Researcher: This site on a DNA breaking-rejoining protein from Hyphomicrobiales mixes exposed methionines, an isoleucine and tyrosines with charged side chains. How does a nanobody cover the greasy parts while satisfying the charges?

The target sequence: MKRSMSRAAVCVLLAWLPSAAGAQKTQTVRFPAGPTGTTIEASVTGDSYADYKLAVRSGQVMRVTLDPETVYFNILPPGSEGEAIFIGSMEGGSFSGTLSMDGIYTIRVYQMGAAADEGRTRGFTIDVGVK

The starting nanobody: QVQLQESGGGLVQAGGSLRLSCKASGITFSSYFMTWYRQAPGKERELVALIADTGKTRTVDSVKGRFTISRDNVQNTVYLEMNNLKPEDTAVYYCNARPQTETRSYWGQGTQVTVSS

The two are predicted to dock like this:
Amino acid sequence: MKRSMSRAAVCVLLAWLPSAAGAQKTQTVRFPAGPTGTTIEASVTGDSYADYKLAVRSGQVMRVTLDPETVYFNILPPGSEGEAIFIGSMEGGSFSGTLSMDGIYTIRVYQMGAAADEGRTRGFTIDVGVK
Amino acid sequence: QVQLQESGGGLVQAGGSLRLSCKASGITFSSYFMTWYRQAPGKERELVALIADTGKTRTVDSVKGRFTISRDNVQNTVYLEMNNLKPEDTAVYYCNARPQTETRSYWGQGTQVTVSS
Repeated sequence: MKRSMSRAAVCVLLAWLPSAAGAQKTQTVRFPAGPTGTTIEASVTGDSYADYKLAVRSGQVMRVTLDPETVYFNILPPGSEGEAIFIGSMEGGSFSGTLSMDGIYTIRVYQMGAAADEGRTRGFTIDVGVK
Repeated sequence: QVQLQESGGGLVQAGGSLRLSCKASGITFSSYFMTWYRQAPGKERELVALIADTGKTRTVDSVKGRFTISRDNVQNTVYLEMNNLKPEDTAVYYCNARPQTETRSYWGQGTQVTVSS
């Protein structure tokens, strides 16, 4: 009876390994009929991030604006685990560009520096459109 | 184990210059965003300047044209060149390191900059 219990516990530990990512929120952005866009009010806490996923066709123009300037967003192309075509902490709170790939783009909203490391919560407004 | 070690702070007269350095160990330095923050007495720590792994920089308006951030990926060091210093620049300056794909970061111990009028 003792022989099988210790080996089963090892298997459970392997399945238990956490993904190590901080707290995350993922939302699929829906657009009304036509190219009017979507405005989202939300918050981000600490070193976590909020992901907004959009299905896009190559050649579409995406527009993203985010306030306030103390909250940042990156744009990740389809298949990315973190590499971005737009890095908001460097480029600012506005993006407008033609997208070159079909698929699911991710808009990743985050804080950095003291706000992230001290666990602060900041509200933001993000306005997303694709046409 | 990650360590960030700032140096180059001190006392300087208004209009003077200082160069801060931050040497990093325990990270793949060339893949990190490096940032200078400062904290004046009674205020929150604020971003001053940022340099991406690509070498692209961003500097806040209050120090634009006076402060320049740069990096040396061979020496694993980020610099802040501070010119035309003002009493309002008096603060503890902190080095911060963050990988592009994560929000968690590392901090140095800080170095004091004091600008006398």

Modeller: Every structure and outcome here is computed, and none is measured. Numbering runs sequentially along each chain, without an antibody scheme. The binder's Phe33 in CDR1 and several CDR2 residues gather around target Met90. CDR3 reaches target Asp47, Ile87, Tyr110, Met112 and Asp117, while the framework meets target Gly113, Ala114 and Arg120.

Researcher: Would one anticipate a variant with Thr54Ser, Arg98His and Pro99Tyr to bind less well than the start?

Modeller: Yes, weaker binding is anticipated. Arg98 in CDR3 lies against target Met112, which histidine only grazes, and binder Thr101 loses target Gly82. Binder positions 54 and 99 make no lasting contact either way. That suggests Arg98His as the cause, but this step cannot separate the swaps.

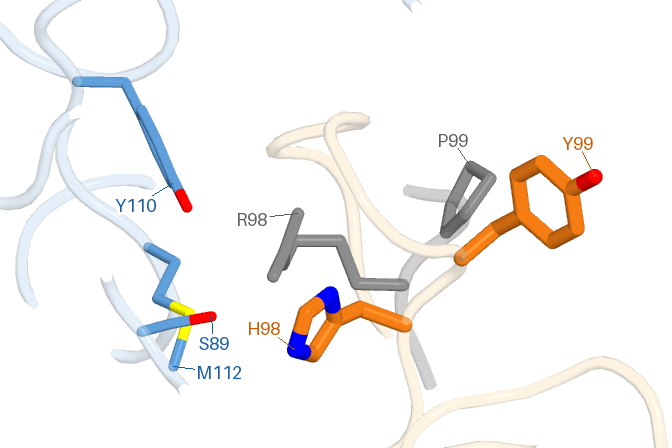
Arg98His and Pro99Tyr near target Tyr110 and Met112, with old side chains gray, new ones orange and target residues blue. The close-ups each come from a single predicted structure, whose polar contacts are dashed; only those that persist from model to model count as bonds in the text.

Researcher: Does Thr103Tyr do anything to binding at all?

Modeller: Yes, it strengthens predicted binding and becomes the running best. This CDR3 threonine touches target Asp47 and Tyr110 and hydrogen-bonds to the Asp47 backbone. Tyrosine gives up that bond but keeps both neighbours and adds target Tyr49 and Arg108. Binder Ser105 also gains a backbone hydrogen bond to target Asp117. The ring's broader coverage probably outweighs the lost bond.

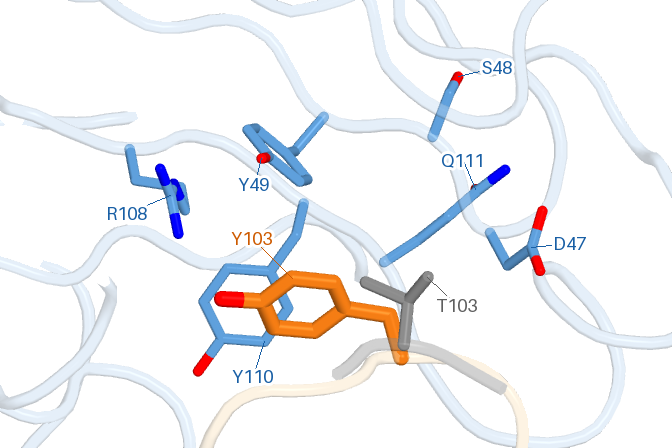
Thr103Tyr among target Asp47, Tyr49, Arg108 and Tyr110.

Researcher: Does Tyr103Gly compromise recognition of the target?

Modeller: Yes, predicted recognition is severely compromised. The variant has no reliable placement, so its contacts are unknown. Glycine removes the ring lying against target Tyr49 and Tyr110, and may also loosen the loop.

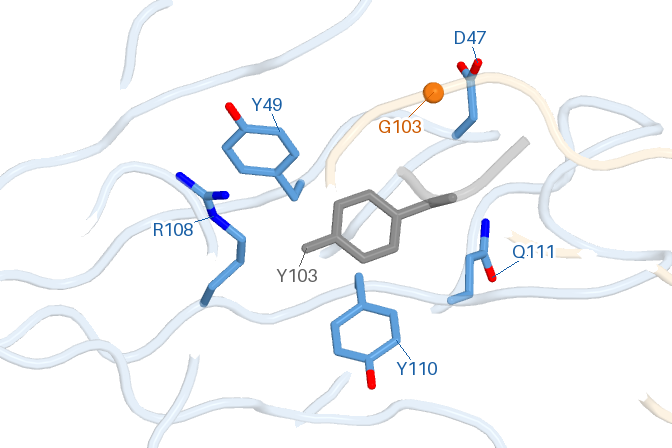
Tyr103Gly laid onto the earlier design's pose, beside target Asp47, Tyr49 and Tyr110.

Researcher: Would trading the running best for a variant with Leu50Ile, Pro99Leu and Thr101Asn improve our hit?

Modeller: Yes, an improvement is predicted, and all three swaps carry forward. Ile50 in CDR2 touches target Ser89 and Met90, as leucine does. In CDR3, Asn101 keeps the contact with target Gly82, and position 99 still has no steady partner. Framework Glu44 gains a salt bridge to target Arg122. The local contacts don't explain the gain, and no single swap can take credit.

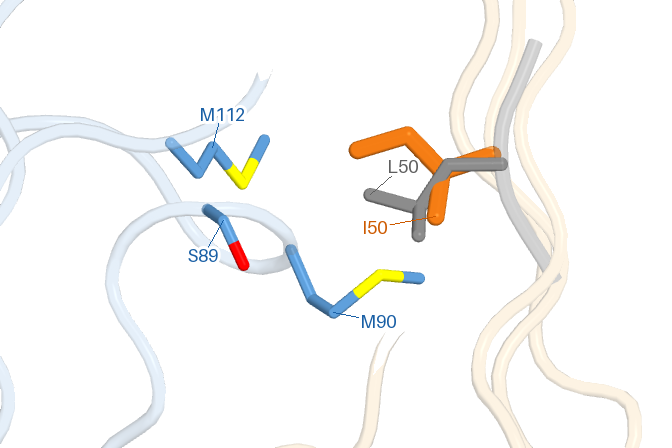
Leu50Ile beside target Ser89, Met90 and Met112.

Researcher: Does Phe33Met improve binding, or is it a liability?

Modeller: It's a large predicted liability. The CDR1 phenylalanine spans target Ile87 and Met90, whereas methionine reaches only Met90. Both side chains are hydrophobic, so the flat ring's shape seems to matter in bridging the pair.

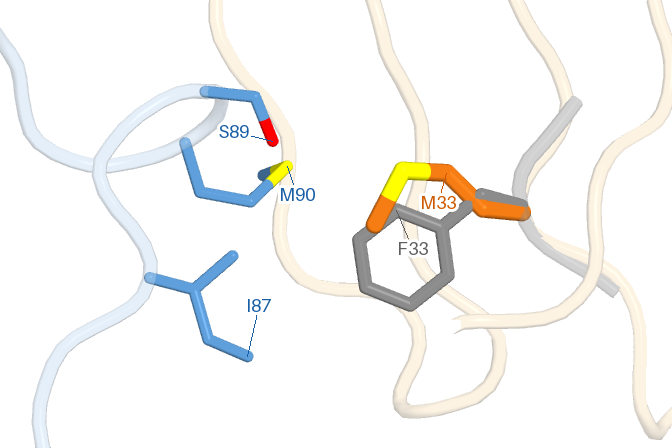
Phe33Met beside target Ile87 and Met90.

Researcher: Would one expect Ile50Leu, Asn101Gly and Tyr103Thr together to bind less well than the running best?

Modeller: Yes, much weaker binding is expected. Binder Leu50 keeps the same partners, but Gly101 only brushes target Gly82 and Arg108. Binder Thr103 regains its bond to the target Asp47 backbone while losing Tyr49, and binder Ser105 loses its backbone bond to target Asp117. This fits the earlier benefit of the ring, though the other swaps may contribute.

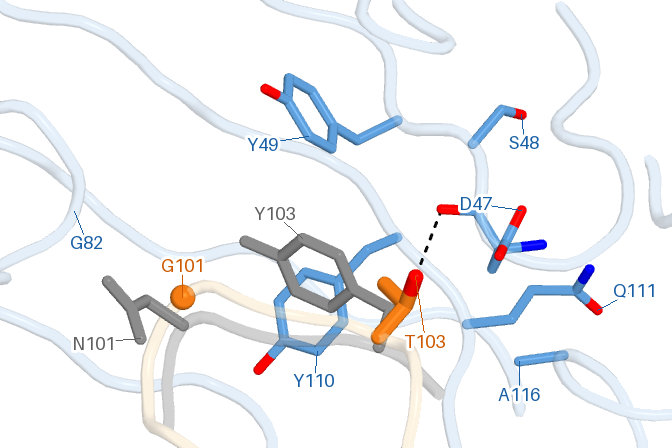
Tyr103Thr and Asn101Gly with target Asp47, Tyr49, Gly82 and Tyr110.

Researcher: Does Ser105Asp affect binding at all?

Modeller: Yes, it greatly weakens modelled binding. This CDR3 serine hydrogen-bonds to target Asp117 through both backbone and side chain. Aspartate bonds to the target Gly113 backbone instead and puts a negative charge close to Asp117. Repulsion plausibly unsettles the loop, since binder Arg104 also loses target Asp47, and binder Trp107 loses target Ala114.

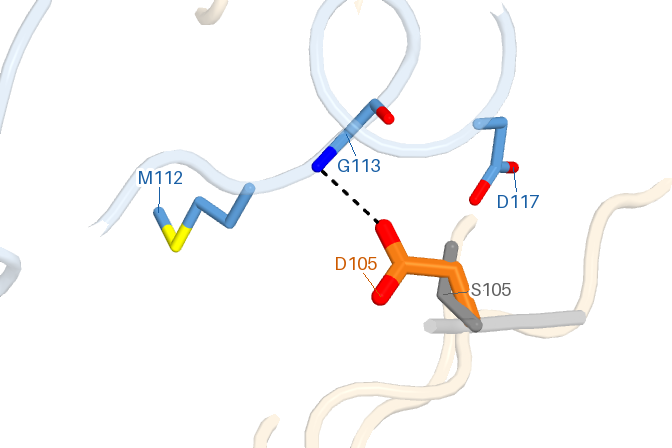
Ser105Asp near target Gly113 and Asp117.

Researcher: Do Arg58Pro, Tyr103Arg and Ser105Gln together compromise recognition?

Modeller: Yes, computed recognition suffers badly, and no dependable bound arrangement emerges. In the running best, Arg58 in CDR2 hydrogen-bonds to the target Ser89 backbone and leans on Met90. Proline cannot donate that bond, and the other swaps replace CDR3's tyrosine ring and serine hydroxyl. Any of these could be responsible.

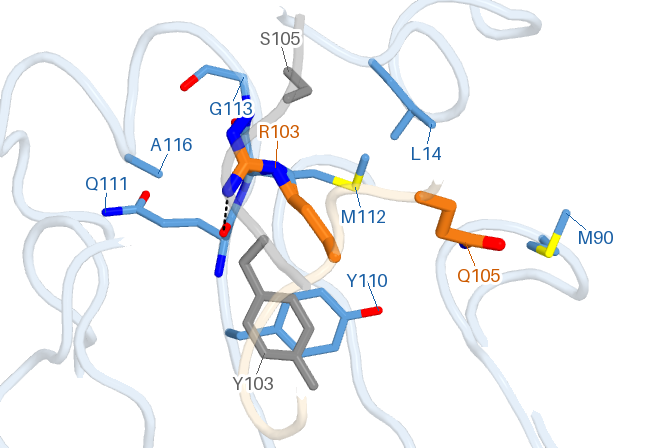
Tyr103Arg and Ser105Gln with target Tyr110, Met112 and Gly113.

Researcher: Would adopting Arg98Asp improve our hit?

Modeller: No, a major setback is predicted. Aspartate loses the arginine's contact with target Met112. Elsewhere in CDR3, Gln100 leaves target Ile87, and Arg104 loses its salt bridge to target Asp47. Either the shorter reach or the reversed charge might explain this.

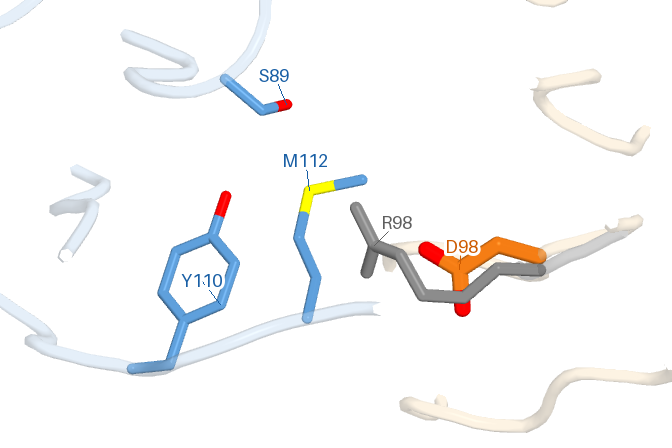
Arg98Asp near target Ser89, Tyr110 and Met112.

Researcher: Does the uncharged swap Arg98Ser improve binding, or is it a liability?

Modeller: It's a serious liability in the predictions. Serine also misses target Met112, and binder Ile50, Arg104 and Ser105 lose some contact with target Ser89, Asp47 and Asp117, respectively. Added negative charge therefore cannot be the whole story. Histidine, aspartate and serine all fall short, suggesting that arginine's long chain helps seat the loop.

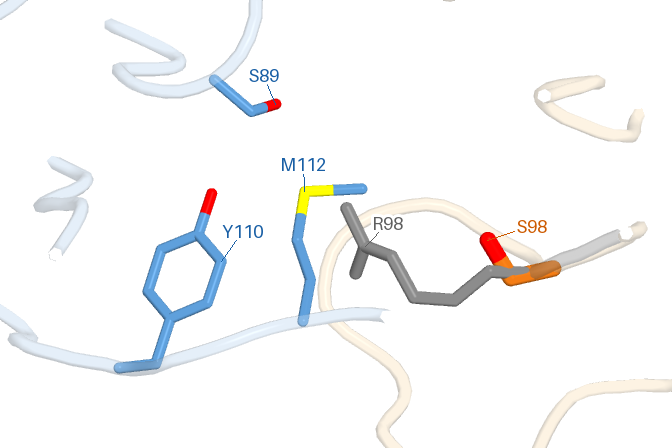
Arg98Ser near target Ser89, Tyr110 and Met112.

Researcher: Would one anticipate poorer binding from Arg58Tyr, Asn96Tyr and Tyr103Leu?

Modeller: Yes, far poorer binding is anticipated, and the complex is too uncertain to read contacts from. The step removes the arginine that bonds to target Ser89 and the ring beside target Tyr49. It also adds bulk where CDR3's Asn96 just skims target Gly113. Their separate effects are unknown.

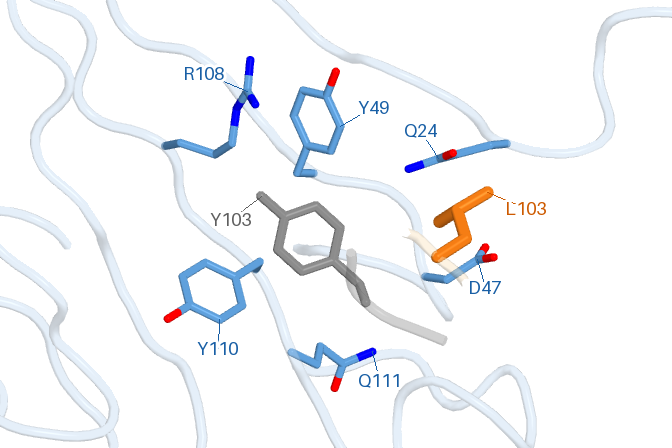
Tyr103Leu laid onto the earlier design's pose, near target Asp47, Tyr49 and Tyr110.

Researcher: Do Phe33Leu, Arg58Gly and Arg104Phe do anything to binding?

Modeller: Yes, they sharply weaken predicted binding, leaving no trustworthy placement. Two side chains around target Met90 shrink, and the charge paired with target Asp47 disappears. Disturbing both regions may be too much, but no one swap can be blamed.

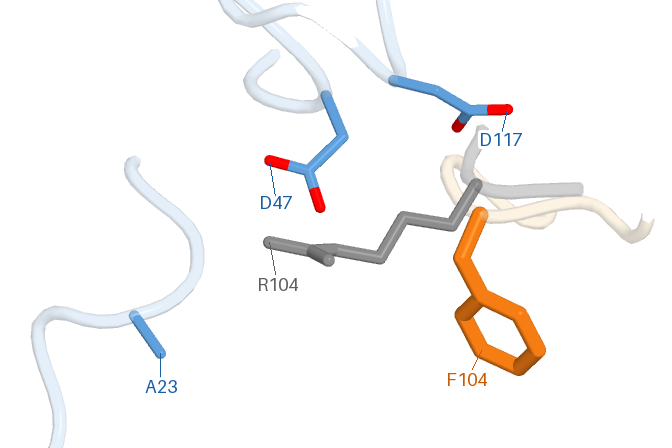
Arg104Phe laid onto the earlier design's pose, near target Asp47 and Asp117.

Researcher: Does Arg104Tyr alone compromise recognition?

Modeller: Yes, recognition is heavily compromised in the model. This CDR3 arginine rests against target Asp47 and forms a salt bridge with it. Tyrosine makes only glancing contact with target Asp47 and Asp117. A neutral ring appears to be a poor substitute for positive charge near these acids.

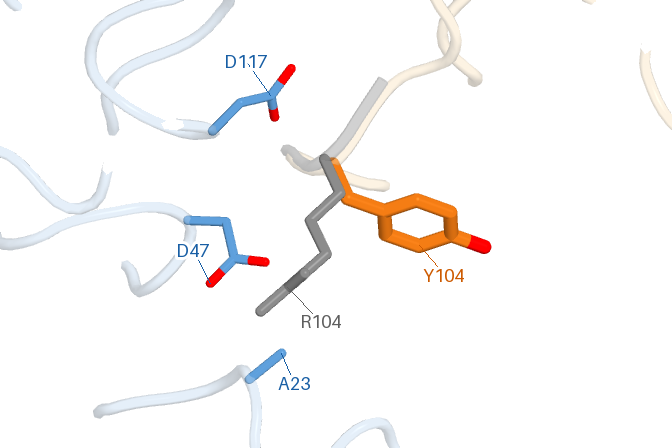
Arg104Tyr near target Asp47 and Asp117.

Researcher: Would replacing the running best with the Ala52Lys variant improve our hit?

Modeller: No, it's a large predicted setback. The small CDR2 alanine sits against target Met90, and with lysine the binder finds no convincing position. A long, charged chain probably crowds this hydrophobic spot, though there are no reliable contacts to confirm it.

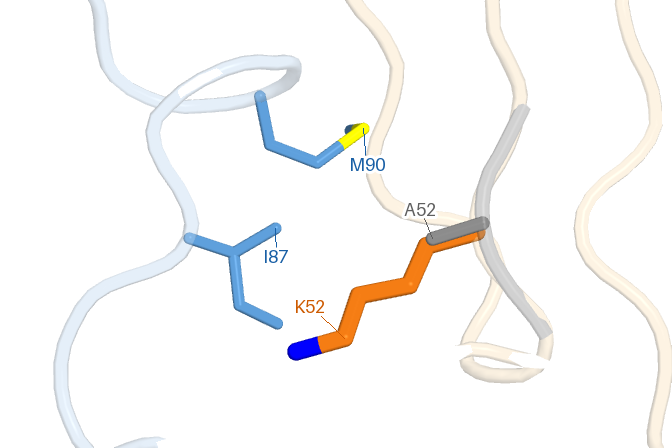
Ala52Lys beside target Ile87 and Met90.

Researcher: Does Arg104Trp improve binding, or is it a liability?

Modeller: It's predicted to be a severe liability, with no well-defined binding mode. Tryptophan offers more surface but cannot replace the salt bridge to target Asp47. Loss of that charge would account for all the aromatic swaps at this position.

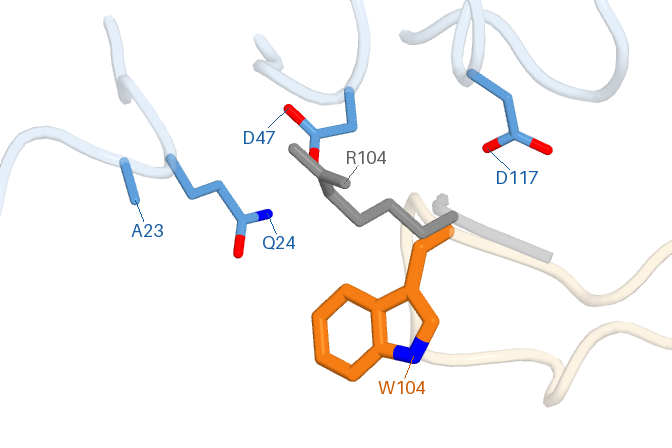
Arg104Trp laid onto the earlier design's pose, near target Asp47 and Asp117.

Researcher: Which design comes out best overall?

Modeller: The one carrying Leu50Ile, Pro99Leu, Thr101Asn and Thr103Tyr. It is predicted to bind far better than the start, with a confidently modelled interface.

Its sequence: QVQLQESGGGLVQAGGSLRLSCKASGITFSSYFMTWYRQAPGKERELVAIIADTGKTRTVDSVKGRFTISRDNVQNTVYLEMNNLKPEDTAVYYCNARLQNEYRSYWGQGTQVTVSS

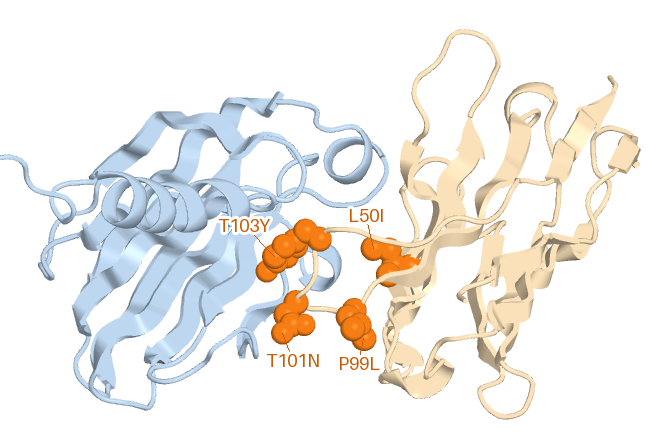
The whole final complex, with the target pale blue, the binder pale orange and side chains that differ from the start as orange spheres.

Researcher: So what does this target want from a binder?

Modeller: Around target Ile87 and Met90, the predictions favor an aromatic ring at binder position 33 and a small side chain at 52. Binder Ile50 and Arg58 complete that patch, although neither is tested alone.

In CDR3, they favor a long arginine at 98 against target Met112, tyrosine at 103 against target Tyr49 and Tyr110, a positive arginine at 104 for target Asp47, and a small hydrogen-bond donor at 105 for target Asp117. Framework Tyr37, Glu44, Arg45 and Trp107 also make contact, but their importance is untested.

The predictions argue against shortening binder residue 98, removing the rings at 33 or 103, putting lysine at 52, trading the charge at 104 for a ring, or placing an acid beside target Asp117.